# Substitutions in a minibinder against sulfurtransferase

Target sulfurtransferase sequence: MLGILVKRYIPVLNVAYISLEQVRKMESVVVDVRNYTESHSDNTSRIICIPYAYLKRYYHEIPNKPLHLIVHNKVDRNLSVRFLRKKGFHIQSYSLYLDGKKAQKEFK

Starting minibinder sequence: NILNMSKEELEEKLEYAANHPESNDYEYMAYAIAIAIKVGEIEEVKELIEEIEEQIKFMPEEKARPYREMLEEFKKEIEKILSQ

The two are predicted to dock like this:
């Protein structure tokens, strides 16, 4: 029982914290995996919105390029990076944005 | 002595680290592994140690060394637990 809970807290390495402002200067594909943000309604071609719960179904829609993840906290980072790495993706960096943040608006 | 900290104290530090991007992932990892050992999830800890060792293979030696030293300390604790 507790093993599942503890595993979500074990960090993943080699994924840098980078602000979205800096990601604009890179050619990363941006994937927003936050489940509970109302702000992901920004439907730009630069941010792919696939909540973590749906990654198993829709990961094949993510281009095979280095990824930048937008996550709610480090637990969601750990879970998302582990899943995507198992599918062969390279996750270069992440941003940590709480509900109500305007990350998508700043990306443009 | 991270293993001397109570489970509750470790959980508090882990929760803080999880929500603060400036927090050190080395300490975050140490807190998480220590909790896993305290709750008896030894086989999962072994799997996680192997995963971390694979991740640090690609790091410069000076960055990887603290992680290796920490993992060796945890491995010793696991062997102590299993040797009874």
């Amino acid at each position: 029982m507790l093993g599942i809970l503890v595993k979500r807290y074990i960090p993943v390495l080699n994924v840098a914290y980078i602000s979205l402002e800096q990601v604009r200067k890179m050619e990363s594909v941006v994937v927003d995996v936050r489940n509970y943000t109302e702000s992901h309604s920004d439907n730009t071609s630069r941010i792919i919105c696939i909540p973590y719960a749906y990654l198993k179904r829709y990961y094949h829609e993510i281009p095979n390029k280095p990824l930048h993840l937008i996550v709610h906290n480090k637990v969601d980072r750990n879970l998302s990076v582990r899943f995507l790495r198992k599918k062969g993706f390279h996750i270069q960096s992440y941003s940590l944005y709480l509900d109500g943040k305007k990350a998508q608006k700043e990306f443009k | 002595n991270i293993l001397n900290m109570s489970k509750e104290e470790l959980e508090e530090k882990l929760e803080y680290a999880a929500n603060h991007p400036e927090s050190n992932d080395y300490e975050y990892m140490a807190y998480a592994i220590a909790i896993a050992i305290k709750v008896g999830e030894i086989e999962e800890v072994k799997e996680l140690i192997e995963e971390i060792e694979e991740q640090i293979k690609f790091m410069p030696e000076e960055k990887a060394r603290p992680y290796r030293e920490m993992l060796e300390e945890f491995k010793k604790e696991i062997e102590k637990i299993l040797s009874q």

All structures and binding changes here are computed predictions, not measurements.

## Step 1: Tyr67 to His

Against the target, the Tyr67 to His variant is predicted to perform worse than the starting design. Tyr67, on the binder's fourth helix, rests against target Leu13, whereas the His variant cannot be placed on the target reliably. Histidine is smaller and more polar, so it probably covers the leucine less well. The starting design remains the current lead.

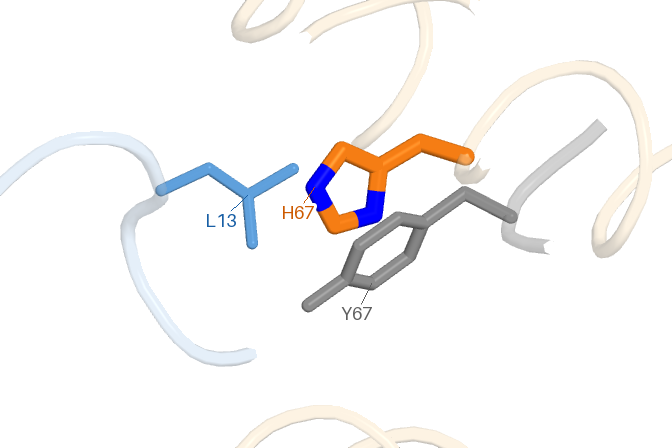
Binder Tyr67 to His beside target Leu13, with the old side chain in gray, the new one in orange and the target in blue. In every panel, a dashed line is a polar contact in that particular model; the text follows the consensus of the predictions, so the two can differ.

## Step 2: Glu51 to Asp

The sequence containing Glu51 to Asp is modelled to bind about as tightly as the current lead. From the binder's third helix, either acid forms a salt bridge with target Arg82. Arginine is long and flexible, which may let it accommodate the shorter partner. Minor new contacts elsewhere bring no clear benefit, and Glu51 stays.

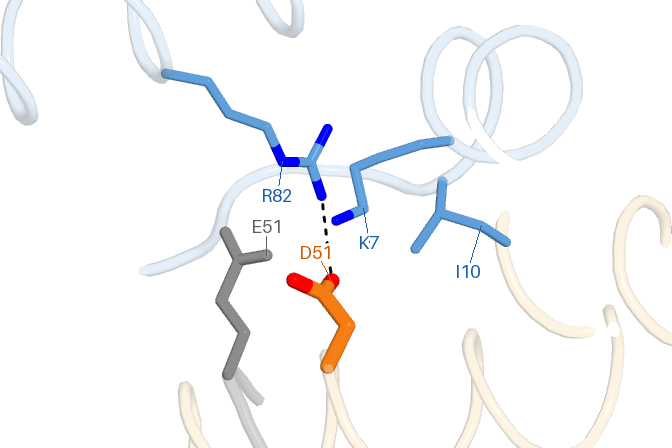
Binder Glu51 to Asp, with target Lys7, Ile10 and Arg82.

## Step 3: Tyr28 to Asn

The Tyr28 to Asn variant shows a large gain in predicted affinity. Tyr28, on the binder's second helix, lies against target Tyr9, Pro11 and Lys74, and hydrogen bonds to target Asn78 and the Tyr9 backbone. Asn28 only grazes Tyr9, Pro11 and Lys74. Elsewhere, the backbone of binder Pro21 gains a hydrogen bond to target Lys74, and binder Gln55 loses contact with target Val12.

Lost contacts do not explain a gain. One possibility is that the bulky ring crowds this spot, and a small polar residue lets its neighbours settle. Asn28 is carried forward in the current lead.

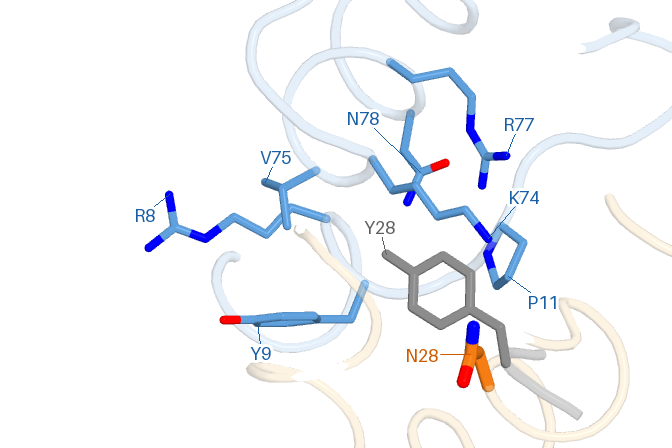
Binder Tyr28 to Asn, with target residues including Tyr9, Pro11, Lys74 and Asn78.

## Step 4: Gln55 to Leu

In short, the prediction for Gln55 to Leu is much worse. Gln55, on the binder's third helix, touches target Leu13 and hydrogen bonds to its backbone, with further hydrogen bonds to target Asn14 and Arg85. Leucine keeps only the packing against Leu13. The binder also shifts, and its second helix loses contacts with target Leu2, Ile10 and Leu13. The polar side chain seems to hold the binder in register, which a hydrocarbon cannot do through hydrogen bonds. Gln55 is retained.

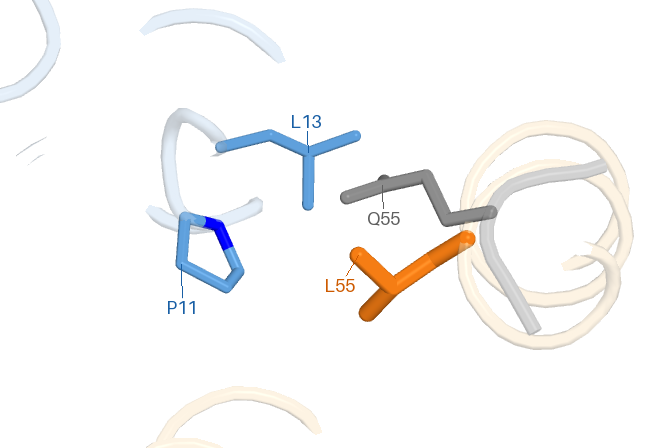
Binder Gln55 to Leu near target Pro11 and Leu13, with the old binder laid onto the new pose.

## Step 5: Asp25 to Trp

The Asp25 to Trp variant's affinity is estimated to be far lower than that of the current lead. Asp25, on the binder's second helix, touches target Pro11 and forms salt bridges with target Lys74 and Arg77. With tryptophan, no dependable binding arrangement emerges. The likely cause is that these basic residues lose their negative partner and face a large neutral ring instead. The substitution is dropped.

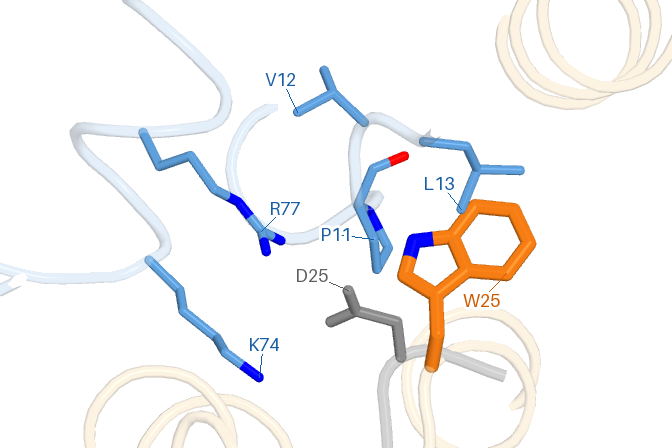
Binder Asp25 to Trp, laid onto the earlier design's pose, with target residues including Pro11, Lys74 and Arg77.

## Step 6: Ala32 to Trp

The Ala32 to Trp variant is expected to perform far worse against the target than the current lead. Ala32, on the binder's second helix, sits against target Tyr9 and Ile10; the Trp variant's placement is uncertain. Where a methyl group already reaches the target, there is probably no room for an indole ring, however hydrophobic the surroundings. Ala32 stays.

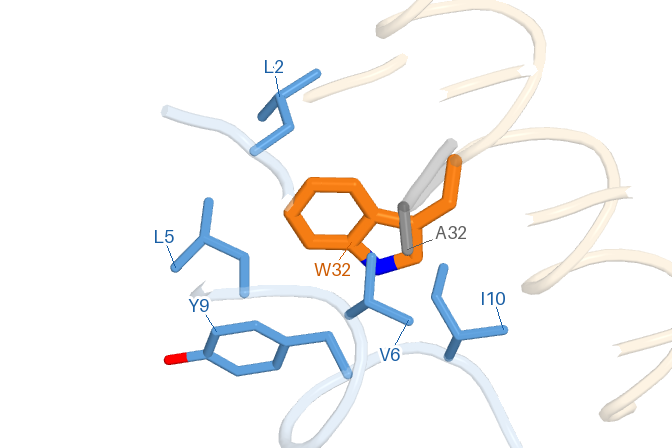
Binder Ala32 to Trp, with target Leu2, Leu5, Val6, Tyr9 and Ile10.

## Step 7: Glu41 to Lys

The sequence containing Glu41 to Lys is predicted to bind more loosely. Glu41, in the loop between the binder's second and third helices, contacts target Gly3, while lysine makes no lasting contact. Gly3 lies just before a target helix, and the exposed backbone NH groups at a helix's start generally favor a nearby negative charge. Reversing the charge may forfeit that attraction. The current lead keeps Glu41.

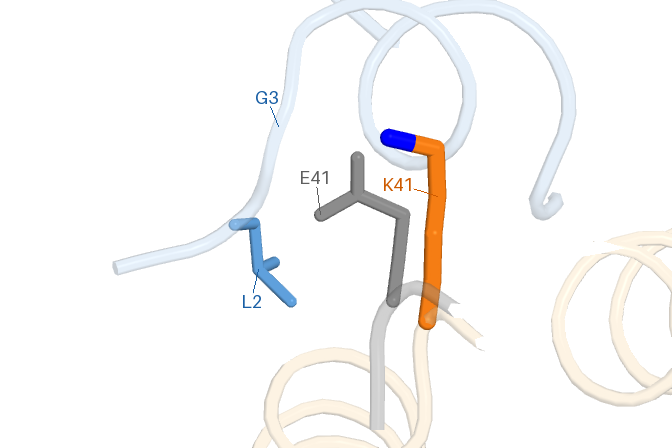
Binder Glu41 to Lys, with target Leu2 and Gly3.

## Step 8: Ile35 to Phe

For Ile35 to Phe, the computed result is a gain in affinity. On the binder's second helix, Ile35 contacts target Val6, whereas Phe35 meets target Leu5. Binder Ile33 now reaches target Ile10 and binder Leu48 reaches target Val6, although binder Val39 loses target Leu2. The benefit may come from a better fit across this whole hydrophobic patch. Phe35 joins Asn28 in the current lead.

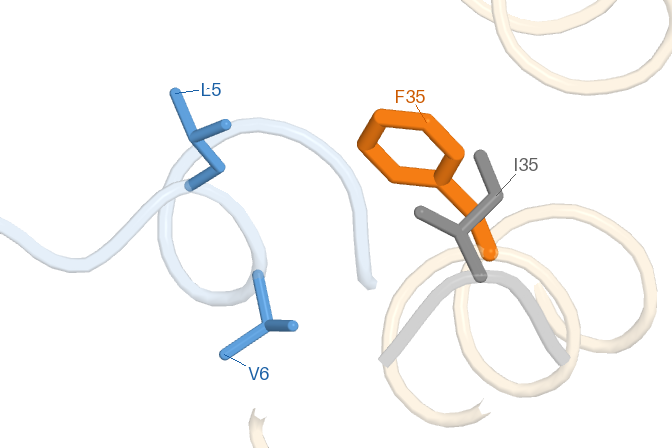
Binder Ile35 to Phe, with target Leu5 and Val6.

## Step 9: Met29 to Arg

Summed up briefly, Met29 to Arg is far worse in the model. Met29, on the binder's second helix, nestles among target Ile10, Pro11 and Leu13, and the Arg variant yields no trustworthy complex. Both side chains are long and flexible, but arginine would presumably bury a charge among nonpolar groups that cannot compensate for it. Met29 stays.

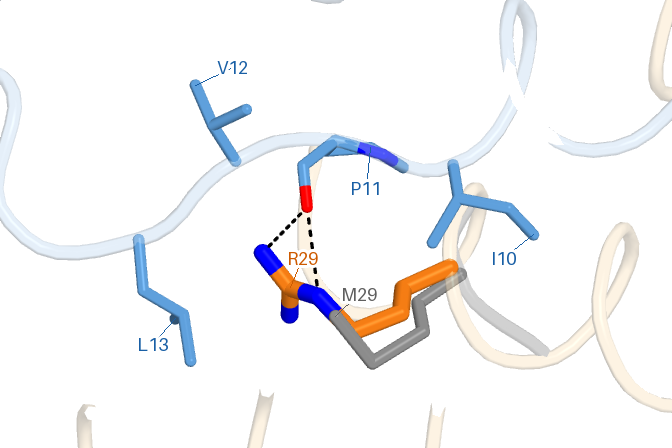
Binder Met29 to Arg, with target Ile10, Pro11, Val12 and Leu13.

## Step 10: Asn28 to Leu

The estimated affinity of the Asn28 to Leu variant is lower than that of the current lead. Binder Asn28 only brushes target Pro11 and Lys74. Leucine presses more fully against Pro11, but the hydrogen bond from the binder's Pro21 backbone to target Lys74 disappears. That bond is also absent with Tyr28, suggesting that larger, greasier residues here disturb the neighbouring binder loop. Asn28 is retained.

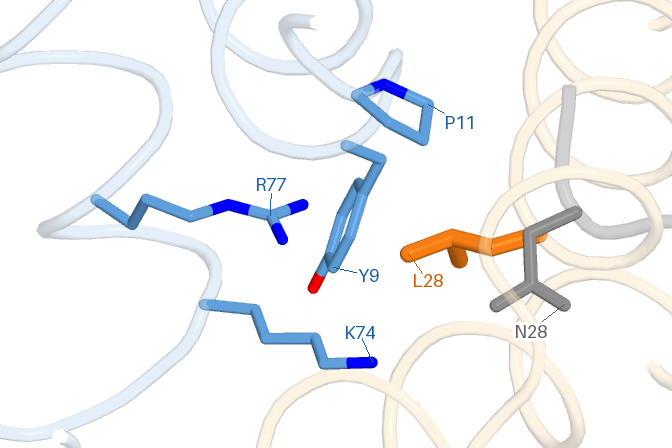
Binder Asn28 to Leu, with target Tyr9, Pro11, Lys74 and Arg77.

## Step 11: Ala36 to Tyr

Against the target, the Ala36 to Tyr variant is predicted to fare much worse than the current lead. Ala36, on the binder's second helix, lightly touches target Val6. Tyrosine packs against target Val6 and Ile10 and hydrogen bonds to the target backbone at Gly3 and Lys7.

However, binder Ala32, Ile33 and Leu48 lose their respective contacts with target Tyr9, Ile10 and Val6. The ring probably acts as a wedge, making its own contacts at its neighbours' expense. Ala36 stays.

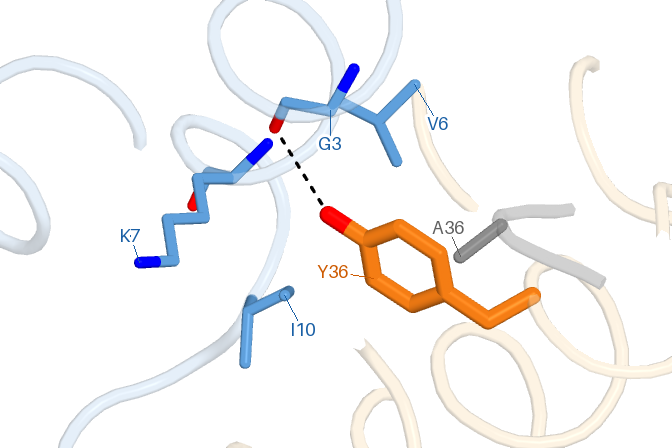
Binder Ala36 to Tyr, with target Gly3, Val6, Lys7 and Ile10.

## Step 12: Tyr67 to Val

The sequence containing Tyr67 to Val is modelled to bind far more loosely. Unlike binder Tyr67, valine keeps no steady hold on target Leu13. Binder Met59 gains contact with that leucine, while binder Ile33 loses target Ile10. Together with the His result, this suggests that the position needs the reach and broad surface of a large ring. Tyr67 is kept.

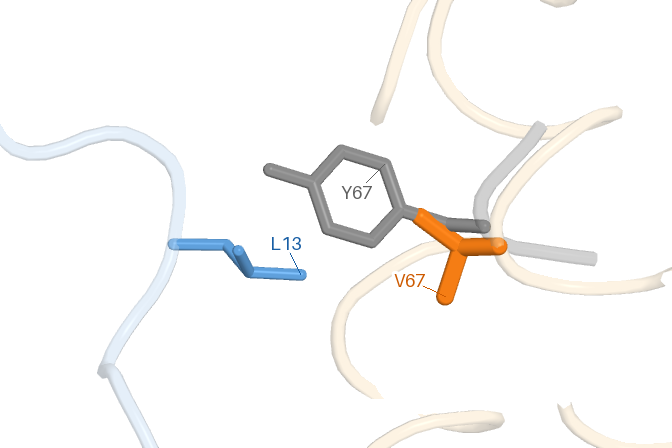
Binder Tyr67 to Val, with target Leu13.

## Step 13: Leu14 to Glu

The Leu14 to Glu variant shows essentially no change in predicted affinity. On the binder's first helix, both residues lean against target Tyr9. Glutamate's methylene groups may preserve the packing while its charge stays in water, an option Arg29 apparently lacks. The current lead keeps Leu14.

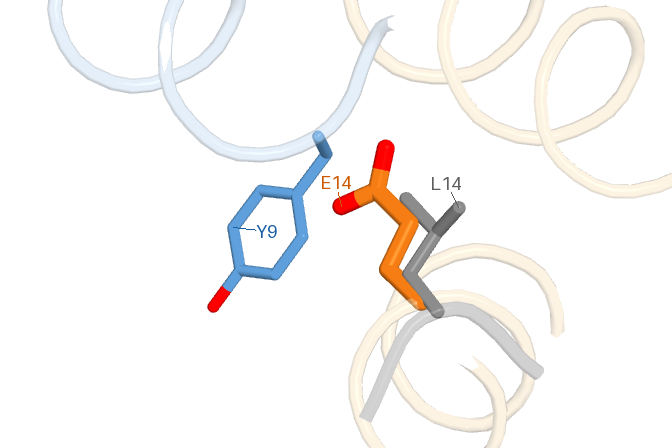
Binder Leu14 to Glu, with target Tyr9.

## Step 14: Asp25 to Glu

In a word, the prediction for Asp25 to Glu is better. Binder Glu25 keeps the salt bridges to target Lys74 and Arg77, and packs against Lys74 where aspartate touches target Pro11. The extra methylene plausibly lets the carboxylate meet its partners with better geometry. Glu25 is carried forward alongside Asn28 and Phe35.

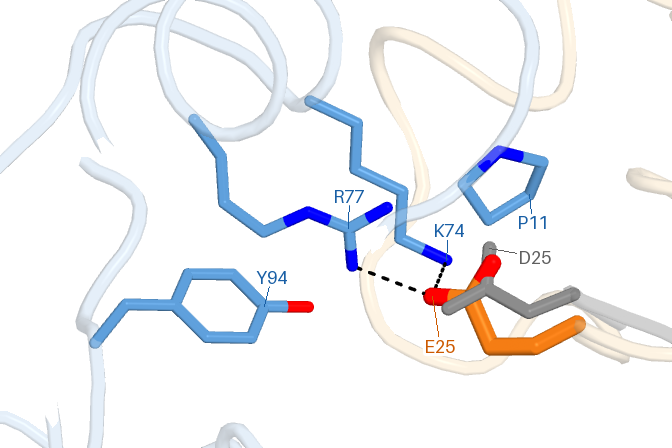
Binder Asp25 to Glu, with target Pro11, Lys74, Arg77 and Tyr94.

## Step 15: Ile56 to Leu

The Ile56 to Leu variant's affinity is estimated to be close to that of the current lead. On the binder's third helix, Ile56 just skims target Leu13, and the differently branched leucine makes fuller contact. This may add little because binder Met29, Gln55 and Tyr67 already cover that residue. Ile56 stays.

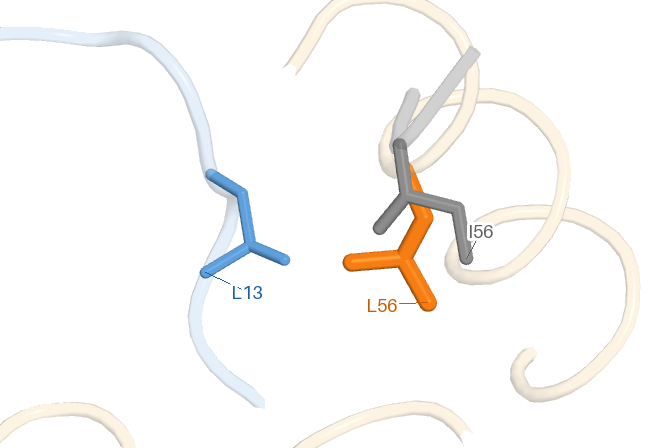
Binder Ile56 to Leu, with target Leu13.

## Step 16: Gln55 to Glu

Against the target, the Gln55 to Glu variant is expected to perform on par with the current lead. Unlike Leu55, binder Glu55 preserves the backbone hydrogen bonding with target Leu13 and Asn14, as well as the packing against Leu13. It adds a salt bridge to target Arg85, but binder Glu51 loses its bridge to target Arg82, and binder Ile52 loses target Ile10. The gain and losses appear to cancel, and Gln55 is retained.

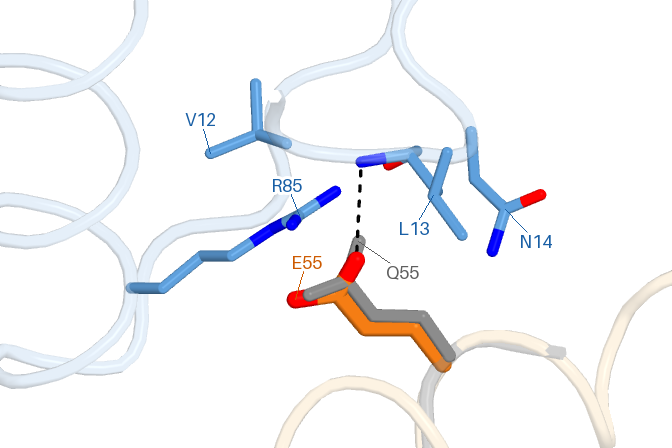
Binder Gln55 to Glu, with target Val12, Leu13, Asn14 and Arg85.

## The resulting design

The best design of the series combines Tyr28 to Asn, Ile35 to Phe and Asp25 to Glu. It is predicted to bind far better than the starting design, and its interface is modelled with confidence.

Final sequence: NILNMSKEELEEKLEYAANHPESNEYENMAYAIAFAIKVGEIEEVKELIEEIEEQIKFMPEEKARPYREMLEEFKKEIEKILSQ

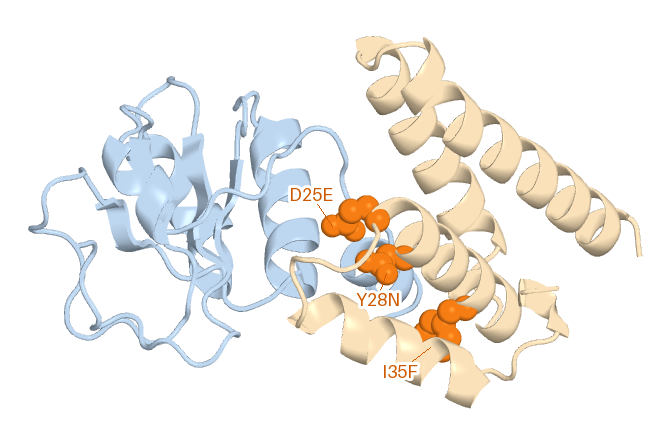
The final complex, with the target in pale blue, the binder in pale orange, and binder Glu25, Asn28 and Phe35 as orange spheres.

## What this target wants from a binder

The predictions favor a close hydrophobic fit along the target from Val6 to Leu13, supplied by binder Met29, Ala32, Ile33, Leu48, Ile52 and Tyr67. Binder position 29 suits a nonpolar chain, 67 a large aromatic ring, and 32 and 36 a small residue. Phenylalanine is preferred to isoleucine at 35, perhaps indirectly, since it is not among the final design's steady target contacts.

Around this core, the predictions favor matched polar groups. On the binder, these are glutamate at 25 for target Lys74 and Arg77, glutamate at 41 near target Gly3, either acid at 51 for target Arg82, and glutamine or glutamate at 55 for the target's Leu13 backbone. Small, polar asparagine fares best at 28, possibly because it leaves the neighbouring binder loop free to hydrogen bond with target Lys74. Binder positions 14 and 56 tolerate the substitutions tried.

The changes to avoid in the binder, by these predictions, are bulk at 28, 32 or 36, positive charge at 29 or 41, a hydrophobic replacement at 25 or 55, and a smaller side chain at 67.